Side-chain replacements in a nanobody against a bacterial PepSY domain-containing protein

The surface this nanobody covers on its target, a bacterial PepSY domain-containing protein, is a largely hydrophobic patch where a helical face meets several strands, with an aspartate and a loop asparagine supplying polar partners. Binding outcomes and structures here are all computed, with no experimental measurement behind them.

Target sequence: MSLLAKWCTLIMMTAALLGGPAQAADELGKDLTSTIALLGLPCGQVVRAKRLGDNDYLATCSNKMTYRVFVNAQGRVVAQKQ

Starting nanobody: QVQLQESGGGLVQPGGSLRLSCAASGSSVSDSDVGWYRQAPGKQREPVAISLFRIFKTYAEPVKGRFTISRDNAQNKVYLQMNSLKPEDTAVYYCWLQNLRTGEESWGQGTQVTVSS

The two are predicted to dock like this:
Amino acid sequence: MSLLAKWCTLIMMTAALLGGPAQAADELGKDLTSTIALLGLPCGQVVRAKRLGDNDYLATCSNKMTYRVFVNAQGRVVAQKQ
Amino acid sequence: QVQLQESGGGLVQPGGSLRLSCAASGSSVSDSDVGWYRQAPGKQREPVAISLFRIFKTYAEPVKGRFTISRDNAQNKVYLQMNSLKPEDTAVYYCWLQNLRTGEESWGQGTQVTVSS
């Protein structure tokens, strides 16, 4: 590996250790995993999460299922299989 | 036994800010729906800000954009940041917790918030 590749790798590793964007995304994924499980739906773990808006997320699970997890008009958290 | 202890209330001028804190014991904030209700003199207790499933948040219309609910799971605490306070926000504010696994509901003793010039 070139010297420049080693520098880029070190920078990316230190950013991750300092709680960068990857760690924040992992926390959202963990929270969505727990939410989907409490709703009684099959997921495994959420491996990708995308914020669609306030209280509105798209979660891709390790079992390949995709859910939209949002707060409905009645103020309840629901998950809709995509 | 679940206990909720509020703090951070007080007297503030219109346009000011306060941060309410709720310390929970006997139940985990991370396993619970948590929130804040308020009761003004002569009125019924009403929801202000509710945190559902740790990441979902709902707010009463009069406080949207001014109030922010947050959690500290490590310290087992819930917060309410109140900005741009108005006289209409004057009330006793109650911490609320409902355990997601048991359904058990718990209330704090309340903290007075007074917004007056």

Numbering is sequential along each chain, with no antibody scheme applied. The starting contacts come from the binder's CDR2 loop. Its Leu52 lies against target Val77, Phe53 against target Thr35, Leu38 and Val77, and Ile55 against target Asp31, Leu32 and Tyr57. Binder Phe56 meets target Asn55, Tyr57, Val69, Phe70, Val71 and Val77. Binder Arg54 forms a salt bridge with target Asp31, and binder Lys57 makes a backbone hydrogen bond to target Asn55. Each mutant is built from and compared with the incumbent, the best design so far.

1. Incorporating F56N is predicted to reduce affinity sharply. Binder Phe56 spreads its ring across the target's strand residues, including Tyr57, Val69 and Val71, whereas the mutant has no reliable modelled placement. A small polar amide is probably a poor substitute on so hydrophobic a surface. The starting design remains the incumbent.

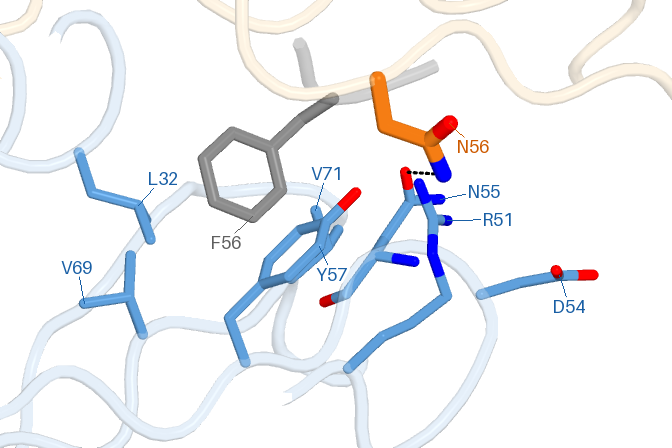
F56N near target Asn55, Tyr57, Val69 and Val71, with the old side chain gray, the new one orange and target residues blue, as in all close-ups. Each close-up shows one of several predicted models, with close polar atoms joined by dashes; only those that persist from model to model count as bonds in the text.

2. With F53S, the nanobody is expected to bind much more loosely. The binder's Phe53 ring links target Thr35 and Leu38 on the helix with Val77 on a strand. Serine is presumably too short to span them, and no convincing complex emerges. The replacement is dropped.

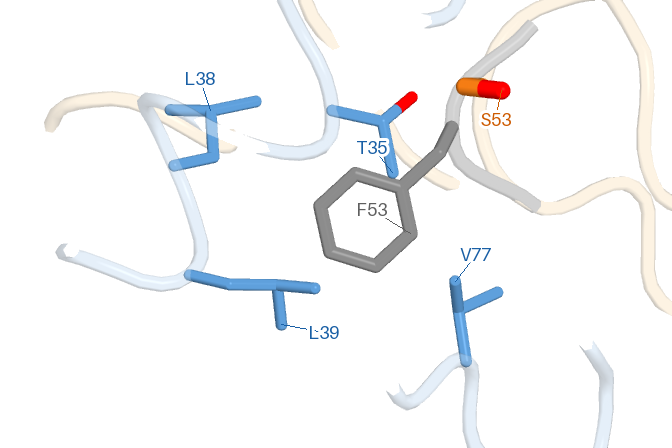
F53S beside target Thr35, Leu38, Leu39 and Val77.

3. Predicted binding with I55R worsens. The new arginine forms a salt bridge with target Asp31, hydrogen-bonds to the backbone of target Glu27 and reaches target Leu28, but loses isoleucine's contact with target Leu32. Binder Arg54 gives up its own bridge to Asp31 and bonds to target Ser34. The salt bridge has only changed hands, and the added polar contacts apparently do not repay the lost hydrophobic fit. Ile55 stays.

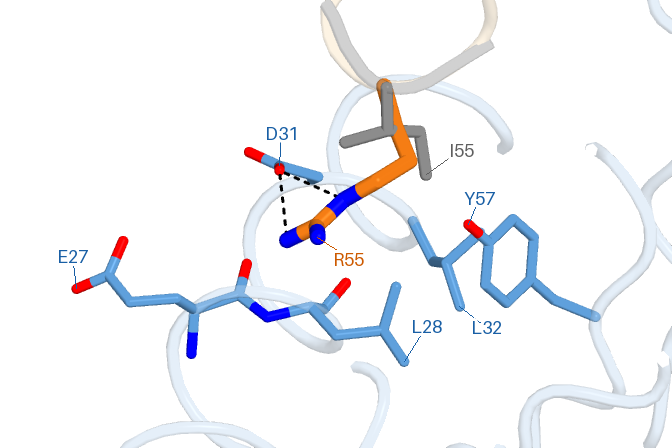
I55R among target Glu27, Leu28, Asp31, Leu32 and Tyr57.

4. Computed affinity after L52D is greatly reduced. Binder Leu52 rests against target Val77, while the aspartate mutant cannot be placed with confidence. A carboxylate beside valine would likely shed water without gaining a polar partner. The incumbent stands.

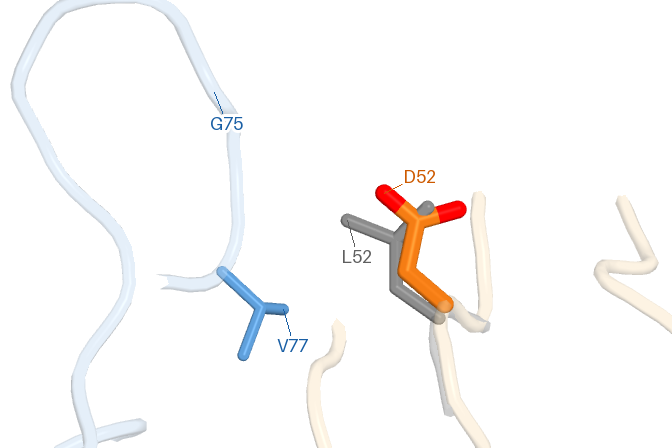
L52D, overlaid on the earlier design's pose, near target Gly75 and Val77.

5. Incorporating L52Q and T58P is predicted to lower affinity. Binder Gln52 keeps the contact with target Val77 and adds a hydrogen bond to the backbone of target Gly75. Binder Pro58 sits against target Val71, which threonine only grazed. The contacts do not explain the loss; greater polarity at 52 or proline's backbone constraint could be responsible. Neither is kept.

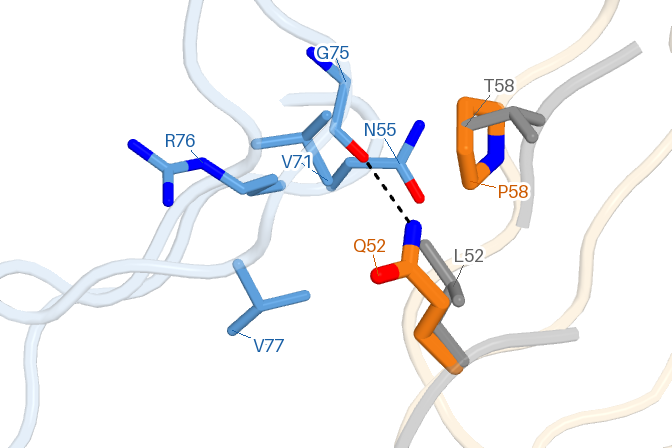
L52Q and T58P with target Asn55, Val71, Gly75 and Val77.

6. The mutant carrying F56Y and T58G is expected to bind far more loosely. No dependable pose is found. Tyrosine adds a hydroxyl that may not fit among the target valines around binder Phe56, while glycine removes a marginal contact and may loosen the loop. The effects cannot be separated, and both replacements are discarded.

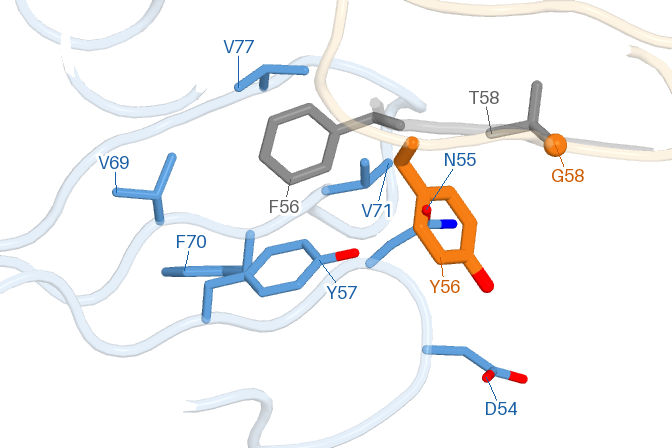
F56Y and T58G, overlaid on the earlier design's pose, near target Asn55, Tyr57, Val69, Val71 and Val77.

7. Modelled binding with D33N and L100M improves. In the binder's CDR3, Met100 settles against target Leu38, which leucine scarcely reached, and binder Arg54 adds close contact with target Asp31 to its salt bridge. Binder position 33, in CDR1, has no steady contact before or after. Methionine's longer, flexible chain is a plausible cause, though the removed charge may also matter. This mutant becomes the incumbent.

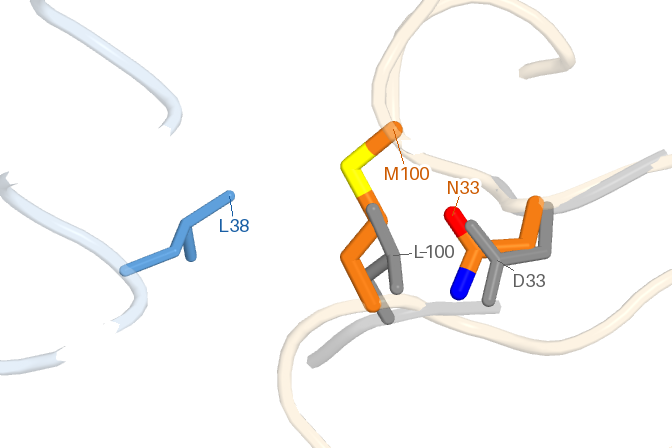
L100M and D33N, with target Leu38 drawn.

8. Predicted affinity after F53A and R54A is much reduced. Two methyl groups replace the binder's ring against target Thr35, Leu38 and Val77 and its salt bridge to target Asp31, and the model no longer settles on a binding mode. Given F53S, losing the ring might suffice, so the cost of losing Arg54 is unresolved. Both original residues stay.

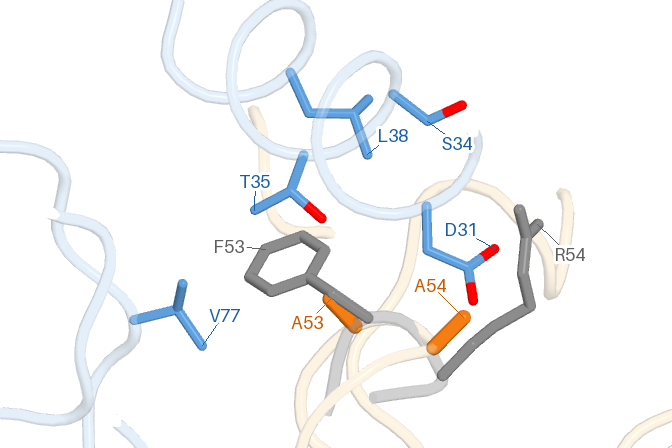
F53A and R54A facing target Asp31, Ser34, Thr35, Leu38 and Val77.

9. Incorporating R54M and M100R is predicted to cut affinity severely. The mutant lacks a credible placement. Binder Met54 cannot pair with the charge of target Asp31, and binder Arg100 brings a charge to the position that met target Leu38. Either mismatch could account for the result, and neither replacement is carried forward.

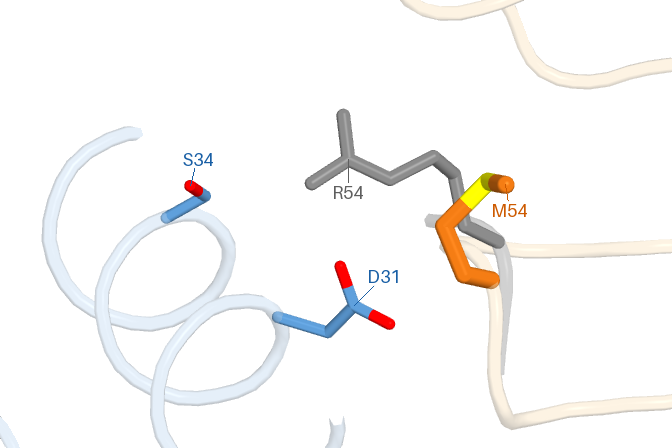
R54M, overlaid on the earlier design's pose, near target Asp31 and Ser34.

10. With S30D and K57Y, the nanobody is expected to bind more tightly. Binder Tyr57 makes the same backbone hydrogen bond to target Asn55 as lysine did, and binder position 30 stays without a steady partner. Binder Arg54 loses its extra close contact with target Asp31 but keeps the salt bridge. These contacts leave the gain unexplained. Both replacements enter the incumbent.

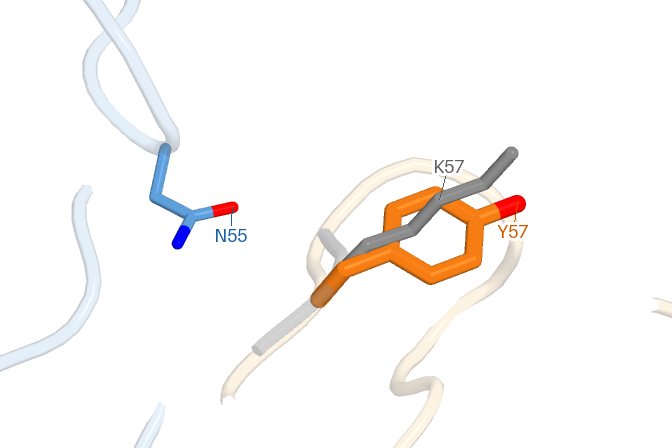
K57Y beside target Asn55.

11. Computed binding with F56T worsens greatly. As with asparagine, the complex becomes too uncertain to assign contacts. Threonine offers a methyl group, but probably cannot cover the area that binder Phe56 spans from target Tyr57 to Val77. Phenylalanine is retained.

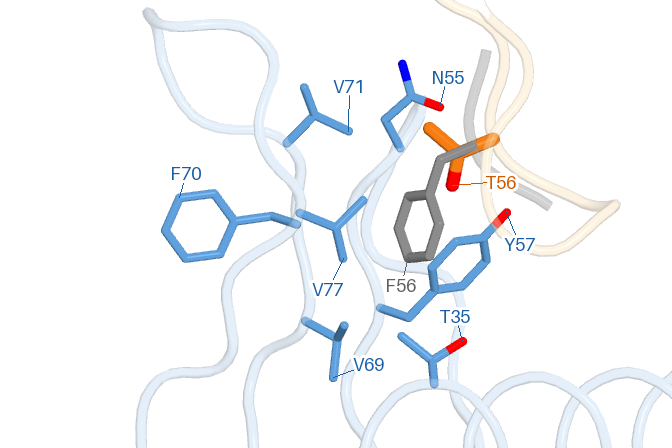
F56T, overlaid on the earlier design's pose, near target Tyr57, Val69, Phe70, Val71 and Val77.

12. Predicted affinity after F53W and Y57W is far lower. Binder Trp53 keeps target Thr35 and Leu38 and picks up Ser34, but loses Val77, and the pose shifts. Binder Trp57 preserves the backbone bond to target Asn55. The indole at 53 may be too bulky to sit between helix and strand, although the second tryptophan could contribute. The incumbent is unchanged.

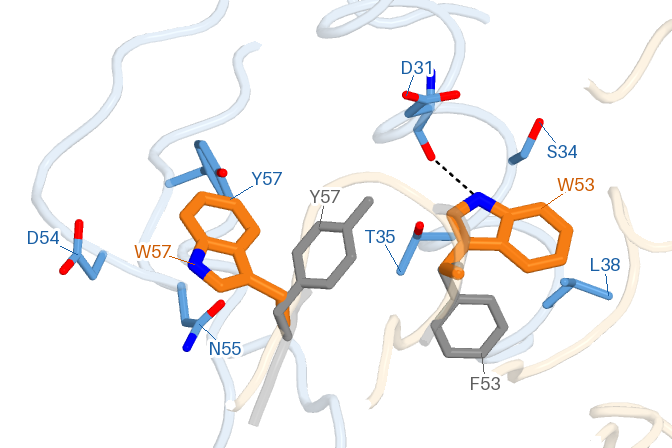
F53W and Y57W with target Ser34, Thr35, Leu38 and Asn55.

13. Incorporating I55A and T58V is predicted to weaken binding greatly. Binder Ala55 retains a backbone hydrogen bond to target Tyr57, also seen in the incumbent, but loses isoleucine's side-chain contacts with target Asp31, Leu32 and Tyr57. Binder Val58 now meets target Val71, and binder Phe56 reaches Leu32. These additions seem not to make up for the space left at 55. Both replacements are dropped.

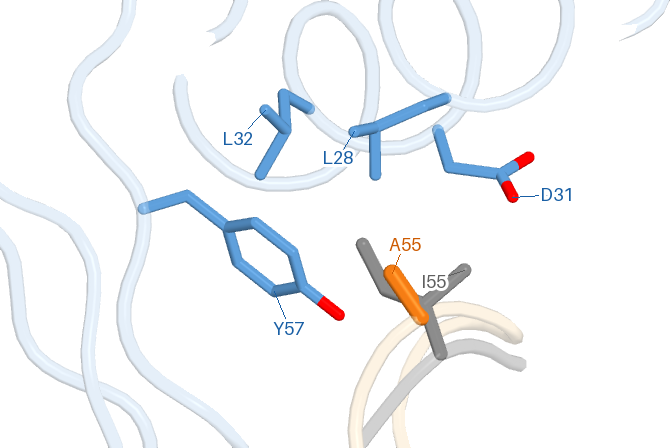
I55A near target Leu28, Asp31, Leu32 and Tyr57.

14. The mutant with I55V and R101G is expected to bind much more loosely. The pose moves, and binder Val55 touches only target Asp31, losing Leu32 and Tyr57 along with the backbone bond. Binder Gly101 lacks arginine's glancing contact with target Leu38. A shorter side chain at 55 or a more flexible CDR3 could each contribute. Neither is adopted.

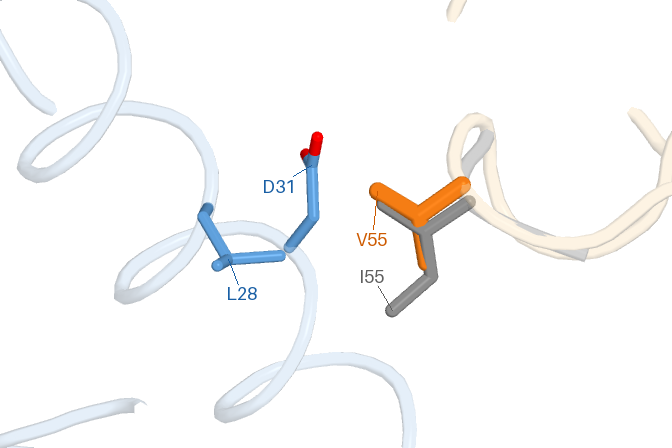
I55V near target Leu28 and Asp31, with the old binder overlaid on the new pose.

15. Modelled binding with F53Y improves. Binder Tyr53 keeps phenylalanine's contacts with target Thr35, Leu38 and Val77, and binder Arg54 gains a hydrogen bond to target Ser34 while holding its salt bridge. The hydroxyl has no identified bonding partner, so the benefit may come from a subtle repositioning of the loop. This mutant is the new incumbent.

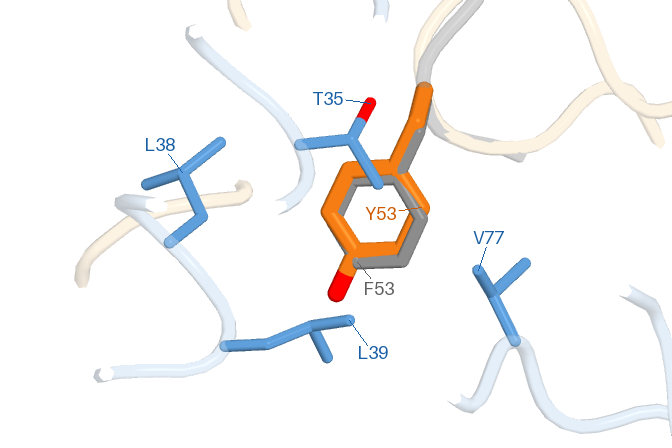
F53Y beside target Thr35, Leu38, Leu39 and Val77, with the old binder overlaid on the new pose.

16. Expected affinity after F56L and Y59H is sharply reduced. No trustworthy arrangement of the two chains results. Binder Tyr59 has no steady target contact, so suspicion falls on position 56, where leucine keeps the hydrophobicity but lacks the broad, flat ring. An indirect effect of histidine remains possible. Both are set aside.

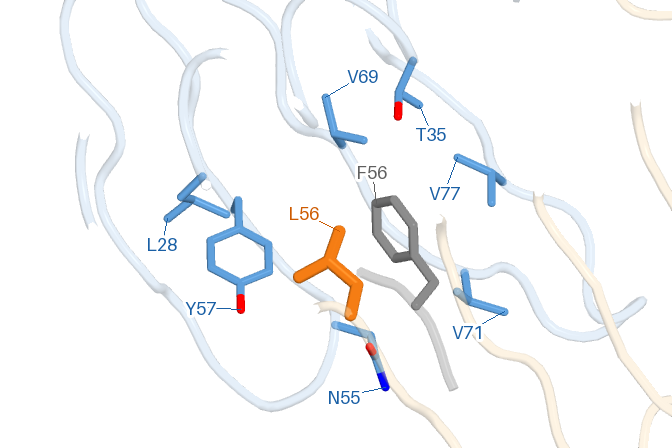
F56L near target Asn55, Tyr57, Val69, Val71 and Val77.

17. Incorporating I55Y and Y59K is predicted to reduce affinity heavily. The mutant's position on the target is unresolved. A rigid ring may be too large for the space binder Ile55 fills beside target Asp31, Leu32 and Tyr57, though lysine at 59 could also disturb the binder. The incumbent stands.

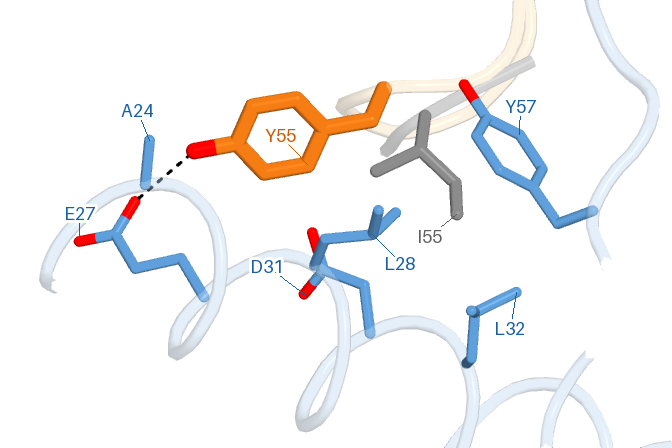
I55Y among target Glu27, Leu28, Asp31, Leu32 and Tyr57.

18. With I55V alone, the nanobody is expected to bind more loosely. Binder Val55 keeps target Asp31 and Tyr57 but exchanges Leu32 for Leu28, and binder Arg54 loses its bond to target Ser34. Removing one carbon is thus enough to do harm in the model, plausibly because isoleucine's extra length reaches Leu32, a contact that arginine and alanine also lose. Ile55 stays.

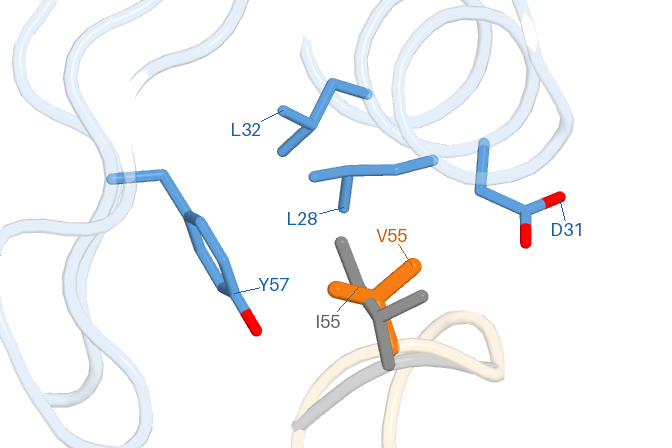
I55V among target Leu28, Asp31, Leu32 and Tyr57.

The best design overall is mutant 15, which carries S30D, D33N, F53Y, K57Y and L100M. It has a confidently modelled interface and is predicted to bind far better than the start.

Final nanobody: QVQLQESGGGLVQPGGSLRLSCAASGSSVDDSNVGWYRQAPGKQREPVAISLYRIFYTYAEPVKGRFTISRDNAQNKVYLQMNSLKPEDTAVYYCWLQNMRTGEESWGQGTQVTVSS

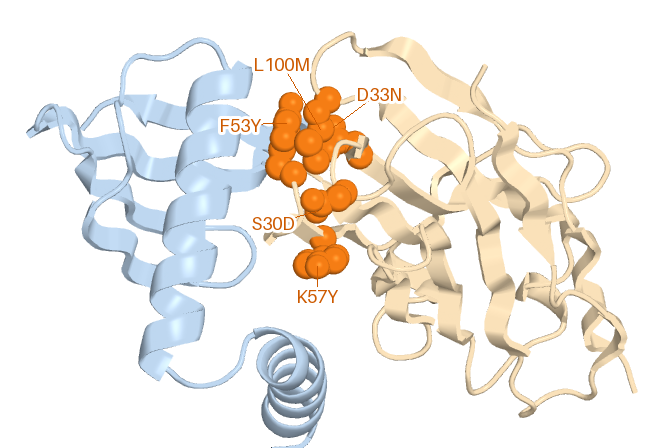
The whole final complex, with the target pale blue, the binder pale orange and side chains that differ from the start as orange spheres.

For this target, the predictions favor a closely fitted hydrophobic CDR2. They favor phenylalanine at binder position 56 over the target's strands, isoleucine at 55 reaching target Leu32, and leucine at 52 against target Val77. Binder position 53 suits a single aromatic ring spanning target Thr35, Leu38 and Val77, with tyrosine preferred to phenylalanine.

Around that core, the favored design has binder Arg54 paired with target Asp31 and Ser34, a backbone bond from binder position 57 to target Asn55, and binder Met100 against target Leu38. The evidence for these side chains is less direct, since they were only replaced alongside others, as were binder positions 30 and 33.

The predictions argue against small polar residues at binder positions 53 and 56, an acid at 52, and shortening or charging 55. Oversized rings at 53 and 55 are suspect too, though tested only in pairs. Extra hydrogen bonds or peripheral contacts offer no predicted gain in the mutants that give up this hydrophobic fit.